# Side-chain substitutions in a minibinder against a PIN domain protein

A protein surface that mixes charged and nonpolar side chains sets a binder two tasks at once: covering hydrocarbon, and compensating any charges that it pulls away from water. The site considered here, on a PIN domain protein from the Bacteroidota/Chlorobiota group, posed this problem on a mostly helical face.

Target sequence: MKLIDSNIIIYSALQQHAYLRNIFKEDDTFVSEISLLEVLGFGSITDKQEKYFNAVFQMLNKIPVSSEIILNGILLRKKYKLSVGDSIIASSALTLDLELLTNNVSDFKKIDLIKISNPLKL

Starting minibinder, 90 residues: SGKVKVSKRDKKLMIEVLRLFAKELKRRRGRVSVDEAEAFVNSYESQFSPKAFRFLTFLLIALFIDDQDDYESISDDLIDDMVNNFVEVQ

A model of the two together, with the target as the first chain:
């Protein structure tokens, strides 16, 4: 079971990264509700981009930012000096035992017990 | 991971709808708005299971964002390959 970072969703809109779209069809593929905010709330988003990202989010299982995720995220933020957003993502991955898919492995790799990989092809 | 499983009817209809959309793109020389593309796919919603319709909507919007400006390169084989790589008959 996989948790997709916001940047992977953003990159998937580019034709050169269209191979990332195969991740979205898999059962038990997840996204945090904070990613809806980060992607759809971007100030320069076009109507075409918004339609695409909404179509992606319709295929994914959305994880709410629950009280449990916040409480676990507080502990992770203190211990690893994570940003607010990274704390929520790491907390969601650990609380639900998900593999985090991100291009920013360096920010998360220090976190104990985290399962992480980069789906981008170089 | 495996492809999404849909009925034989739904897969055949996905290919047909995407081919019709590609023909409309060619007829209009790519001058289709995203709202028109969305209205086009939404006109077929009642003909699909809810699951198959979400995949059709994604595939049509992906085709639109990838190939709108290169509409003359969209072939029936490209559409068939796109559907076959994404879904399979259950």
């Amino acid at each position: 079971m996989k948790l997709i970072d916001s940047n992977i969703i953003i990159y998937s809109a580019l034709q050169q990264h269209a191979y990332l779209r195969n991740i979205f069809k898999e059962d038990d593929t997840f996204v945090s509700e904070i990613s809806l905010l980060e992607v759809l709330g971007f100030g320069s988003i076009t109507d075409k981009q918004e339609k695409y990202f909404n179509a992606v989010f319709q295929m994914l299982n959305k994880i709410p930012v629950s009280s449990e995720i916040i409480l676990n995220g507080i502990l992770l933020r203190k211990k690893y000096k994570l940003s607010v957003g990274d704390s929520i993502i790491a907390s969601s991955a650990l609380t639900l035992d998900l593999e985090l898919l991100t291009n920013n492995v360096s920010d998360f790799k220090k976190i104990d017990l985290i399962k992480i990989s980069n789906p981008l092809k170089l | 991971s495996g492809k999404v499983k849909v009925s034989k009817r739904d897969k055949k209809l996905m290919i047909e709808v995407l081919r019709l959309f590609a023909k409309e793109l060619k007829r209009r020389r790519g001058r289709v708005s995203v709202d028109e593309a969305e209205a086009f796919v939404n006109s077929y919603e009642s003909q699909f299971s809810p699951k198959a319709f979400r995949f059709l909507t994604f595939l049509l919007i992906a085709l639109f964002i990838d190939d709108q400006d290169d509409y003359e390169s969209i072939s029936d084989d490209l559409i068939d390959d796109m559907v076959n790589n994404f879904v399979e008959v259950q």

All structures and effects on binding came from computational prediction, not from laboratory measurement. Each design was compared with its parent, the best design up to that point. Target residues are labelled as such, and all others belong to the binder.

## F58Q/I61V

The F58Q/I61V design was predicted to bind far worse than the start. In the binder's third helix, F58 had lain among target R21, F24, Y52, A55, V56 and M59, while I61 met target Y52. The variant could not be placed reliably. Exchanging a ring for a polar amide in such nonpolar surroundings was probably costly, although shortening I61 may have contributed.

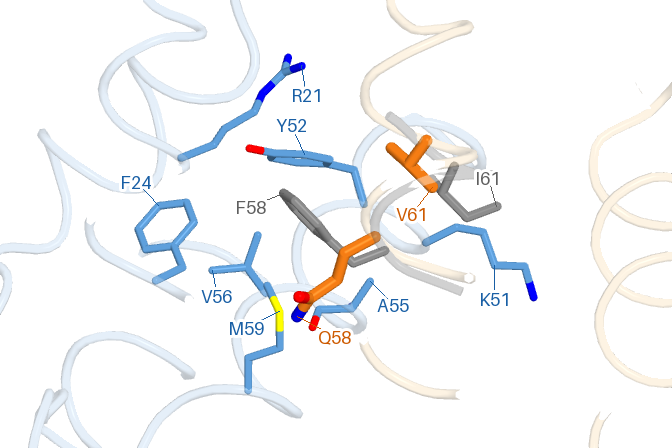
F58Q/I61V laid onto the parent's pose, with old side chains gray, new ones orange, and target R21, F24, K51, Y52, A55, V56 and M59 blue. The close-ups each come from a single predicted structure, whose polar contacts are dashed; a bond that most other predictions lack is treated as absent in the text.

## E38L/D66N

With E38L/D66N, the modelled interface deteriorated severely. The parent had two salt bridges at these positions, from E38 in the second helix to target K51 and from D66 in the third to target R21. Removing both carboxylates left no dependable binding mode, suggesting that at least one charge pair mattered.

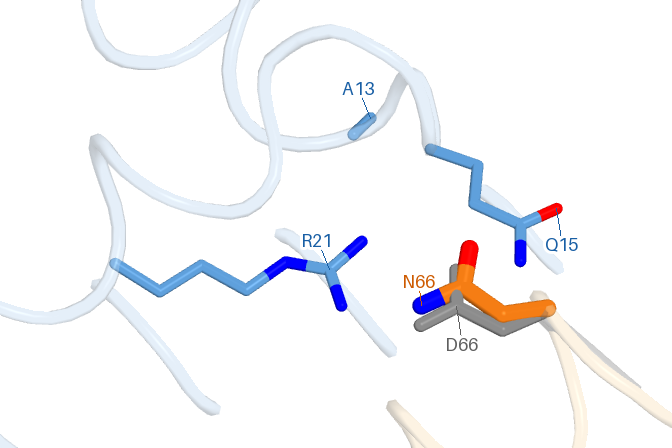
D66N laid onto the parent's pose, near target A13, Q15 and R21.

## F64Y

F64Y was predicted to stabilize the complex and was carried forward. This third-helix ring rested against target K48 before and after substitution. A hydroxyl may suit the polar surroundings of a lysine, but the contacts did not explain the gain: the only new one brought D35 near the like charge of target D47.

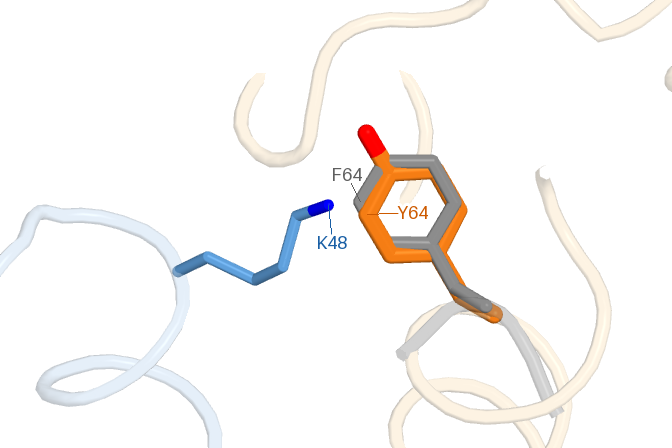
F64Y beside target K48.

## E38Y/F58P

Combining E38Y with F58P was expected to hurt greatly. Tyrosine could not reproduce the salt bridge to target K51, and proline removed the broad contact of F58 around target F24 and Y52. Proline also lacks the amide hydrogen that sustains a helix. Either substitution could explain why no credible complex emerged.

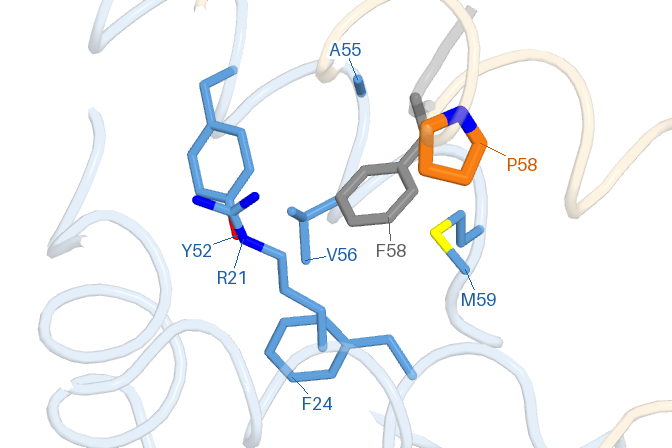
F58P among target R21, F24, Y52, A55, V56 and M59.

## I61F

I61F left predicted binding about the same, so the parent was retained. The ring reached target K51 as well as Y52, while A62 gained contact with target R21 and I65 with target Q49. D35 lost its closeness to target D47 but also its salt bridge to target K51, so gains and losses may have cancelled.

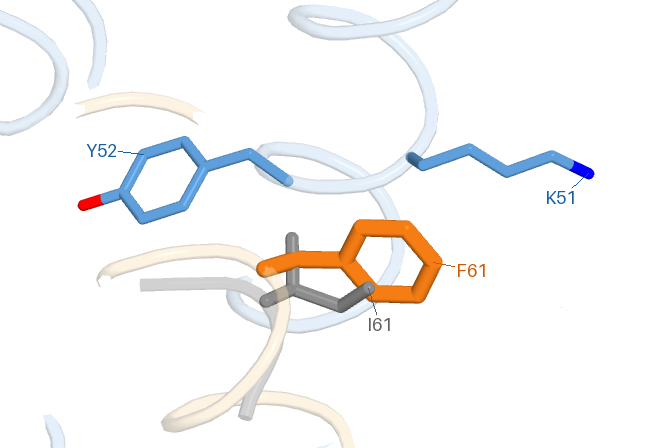
I61F beside target K51 and Y52.

## V34Y

The single substitution V34Y was predicted to destabilize the complex severely. Valine, in the second helix, had fitted against target D47, K48 and K51, whereas the tyrosine design had no well-defined placement. The space there was probably too tight for a large ring.

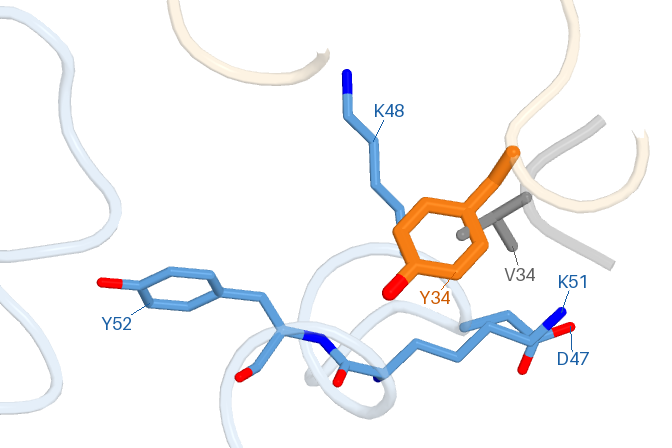
V34Y near target D47, K48, K51 and Y52.

## V34A/F55T

The modelled interface improved greatly with V34A/F55T, which became the parent. A34 still touched target D47 and K48 but no longer K51. In the third helix, T55 only grazed target M59, on which phenylalanine had rested, and I65 gained contact with target A13. Smaller side chains may have let the helices settle more comfortably, though neither substitution was tested alone.

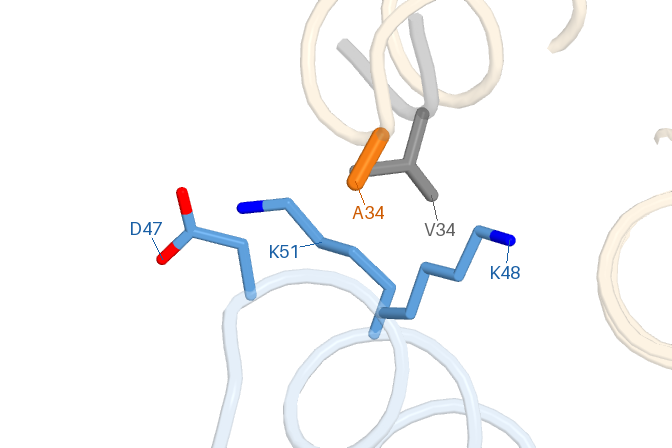
V34A beside target D47, K48 and K51.

## I61F/D67L

The I61F/D67L design was predicted to bind better, and both substitutions were kept. F61 met target K51 and Y52, as isoleucine did in this parent, and position 67 in the same helix still only brushed target Q15. Contacts formed between A62 and target R21 and between I65 and target Q49, while A34 lost target K48 and I65 lost target A13. Since I61F alone had been neutral, the gain may have reflected removal of the D67 charge, the altered background, or both.

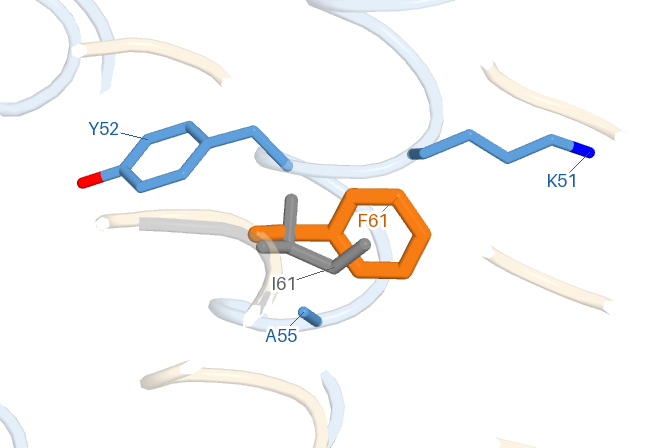
I61F with target K51, Y52 and A55.

## M14I/N85D

M14I/N85D made no appreciable difference to predicted binding and was not adopted. Position 14, in the first helix, had no consistent target contact with either residue. Position 85, in the fourth, kept its backbone hydrogen bond to target K25, a kind of interaction that can survive a change of side chain.

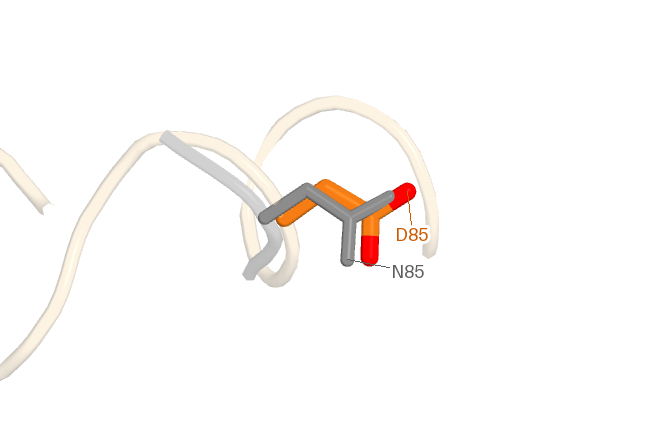
N85D, with no target residue close enough to be drawn.

## F61I/D66M

A large loss of predicted binding followed F61I/D66M. Isoleucine still met target K51 and Y52, although A62 parted from target R21 and I65 from target Q49. Methionine lay against target Q15 and R21 but could not replace the salt bridge to the arginine. Together with E38L/D66N, this pointed to a need for the D66 charge, without isolating it.

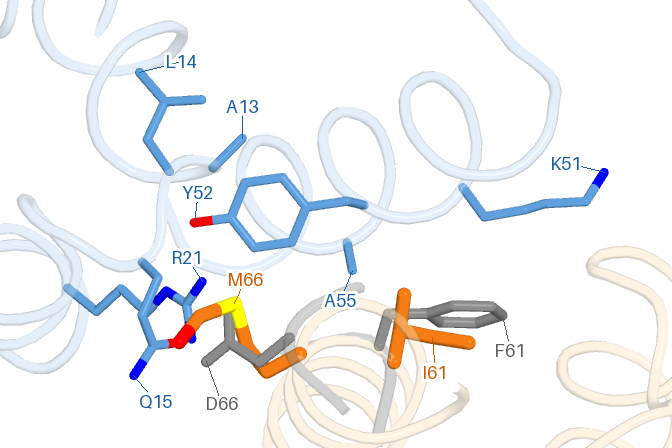
F61I/D66M with target residues including Q15, R21, K51 and Y52.

## T55I

T55I was expected neither to help nor to hurt, and threonine stayed. Isoleucine restored firm contact with target M59, but F58 lost its contact with target A55. Extra nonpolar surface at position 55 apparently offered no net advantage.

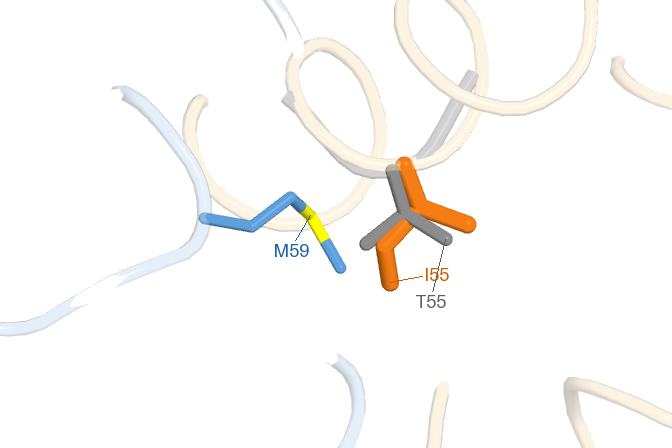
T55I beside target M59.

## E38Q/A62K

The modelled interface deteriorated with E38Q/A62K. Glutamine remained against target K51 but gave up the salt bridge. In the third helix, lysine kept alanine's contact with target R21 while placing a positive charge beside it. Both changes plausibly worsened the electrostatic match, in unknown proportion.

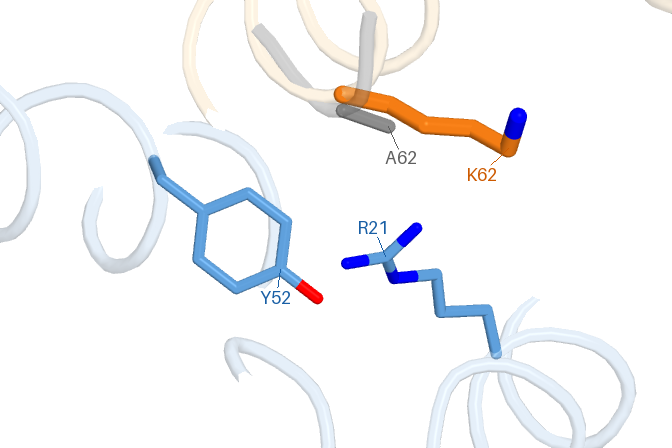
A62K near target R21 and Y52.

## F61Q/A62I

F61Q/A62I was predicted to bind about as well as the parent, which remained in place. Glutamine lay along target K51 and Y52 and added target A55, isoleucine maintained the contact with target R21, and I65 lost target Q49. An aromatic ring at position 61 thus seemed dispensable, at least alongside a larger nonpolar residue at 62.

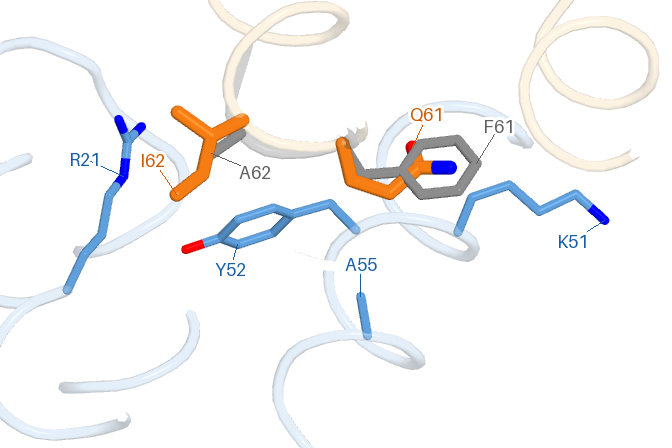
F61Q/A62I with target R21, K51, Y52 and A55.

## Y64W

Predicted binding was essentially unchanged by Y64W, and tyrosine was retained. The indole rested on target K48 as the phenol had. A34 gained contact with target K51, but Q68 lost its hydrogen bond to target K48, perhaps offsetting any benefit of the larger ring.

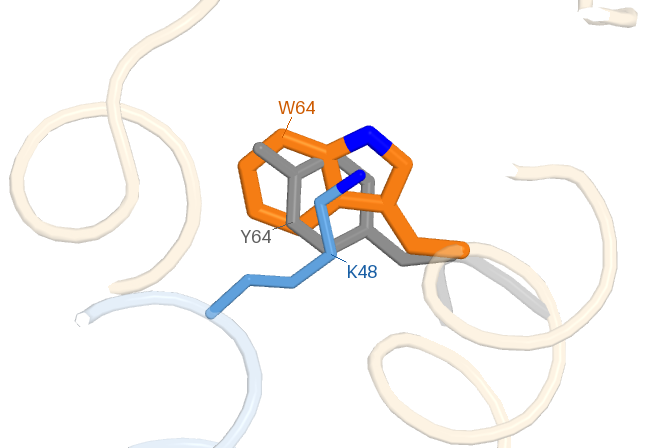
Y64W beside target K48.

## G2S/I65Y

The pair G2S/I65Y was predicted to destabilize the complex. Loop position 2 stayed peripheral, with serine skimming target E26 as well as K25. Tyrosine preserved the contacts of I65 with target K48, Q49 and Y52 and added target A13, yet F61 lost target Y52 and A62 lost target R21. The bulkier residue may have propped the third helix away from the surface.

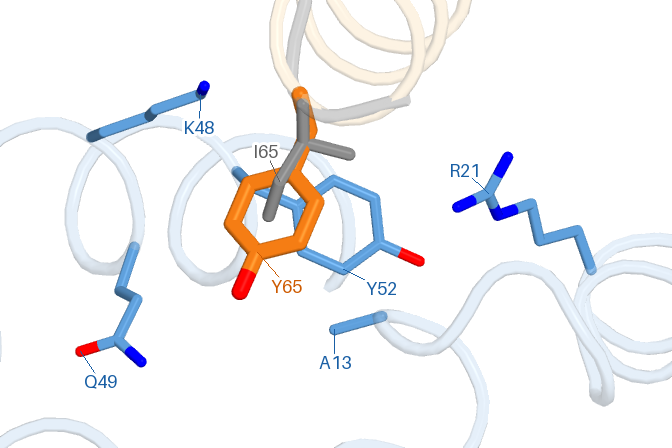
I65Y among target A13, R21, K48, Q49 and Y52.

## D35K/F86L

D35K/F86L was expected to hurt binding. Reversing the charge at position 35, in the second helix, removed a salt bridge to target K51 and left the new lysine without a steady partner. In the fourth helix, F86 had spanned target K25 and M59, whereas leucine reached only the former. Either loss could have been responsible.

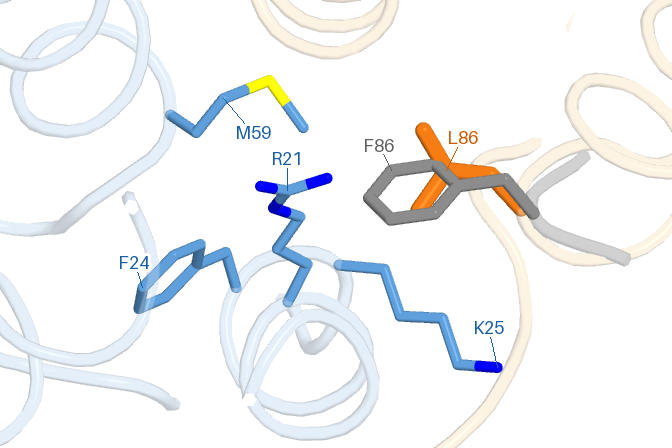
F86L near target R21, F24, K25 and M59.

## K3Q/I65D

With K3Q/I65D, the design was predicted to bind far worse. Loop position 3 made only glancing contact with target K25 in either form. Aspartate at 65, however, lost target Q49 and Y52 and touched only target K48, without forming a salt bridge. A short, charged group in place of nonpolar packing was the likelier cause.

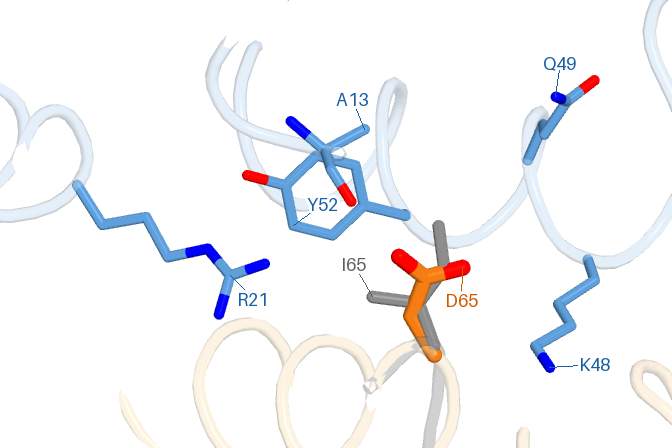
I65D among target A13, R21, K48, Q49 and Y52.

## R54L

R54L caused the modelled interface to deteriorate. Both side chains at this third-helix position lay against target Q58, but with leucine the binder's F58 no longer touched target A55. T55I had shed that same contact without penalty, so the contacts gave no clear explanation.

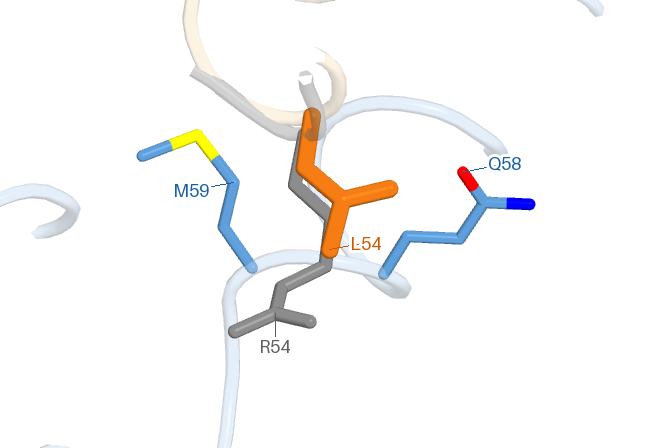
R54L beside target Q58 and M59.

## R54Y/Q68M

R54Y/Q68M was predicted to destabilize the complex greatly. Tyrosine kept the contact with target Q58 and added a hydrogen bond, while methionine, in a loop, replaced the hydrogen bond from Q68 to target K48 with simple packing. A34 gained target K48 and K51, I65 exchanged target Q49 for A13, and F58 lost target A55. The new contacts apparently failed to compensate for losing the arginine, the glutamine, or both.

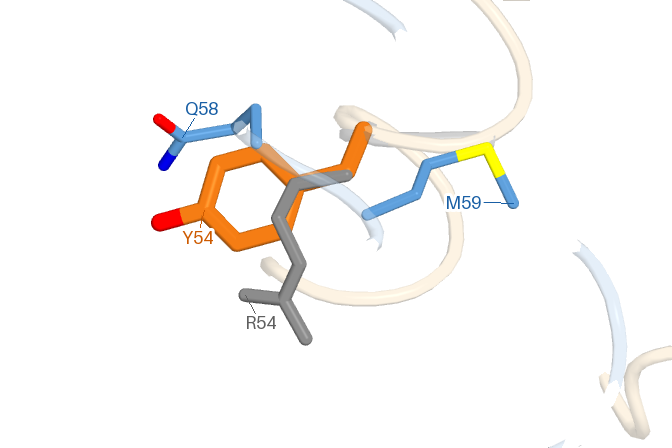
R54Y beside target Q58 and M59.

## V34A/F55T/I61F/F64Y/D67L and the preferences of the site

The best design overall carried V34A/F55T/I61F/F64Y/D67L. It was predicted to bind far better than the start, and its interface was modelled with confidence.

Final sequence: SGKVKVSKRDKKLMIEVLRLFAKELKRRRGRVSADEAEAFVNSYESQFSPKAFRTLTFLLFALYIDLQDDYESISDDLIDDMVNNFVEVQ

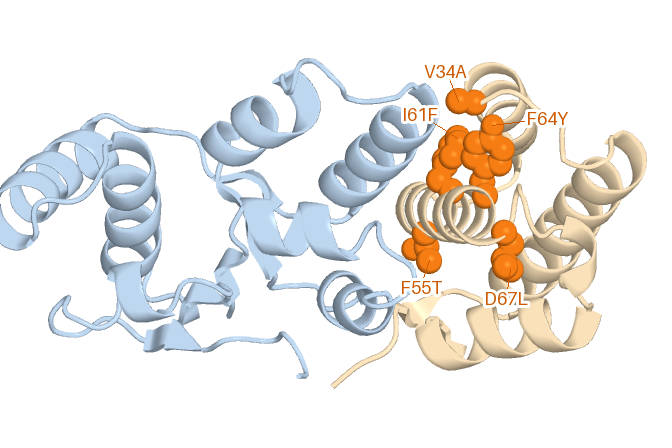
The whole final complex, with the target pale blue, the binder pale orange and side chains that differ from the start as orange spheres.

The predictions favored a third helix with a nonpolar face: F58 in the patch formed by target F24, Y52, A55, V56 and M59, and an aliphatic I65 against target K48, Q49 and Y52. Tyrosine or tryptophan suited position 64 beside target K48, while positions 55 and 61 accepted some variety. Around this center, the preferred designs matched basic residues with acids, pairing D35 and E38 with target K51 and D66 with target R21. They also kept R54 against target Q58, the hydrogen bond from Q68 to target K48, and F86 across target K25 and M59, with a small residue at position 34.

The predictions disfavored a large ring at 34 or 65, glutamine or proline at 58, an acid at 65, a positive charge beside target R21, and removal of the salt-bridging carboxylates. Except for the ring at 34, these cautions rested on paired substitutions and were therefore inferences about the individual positions.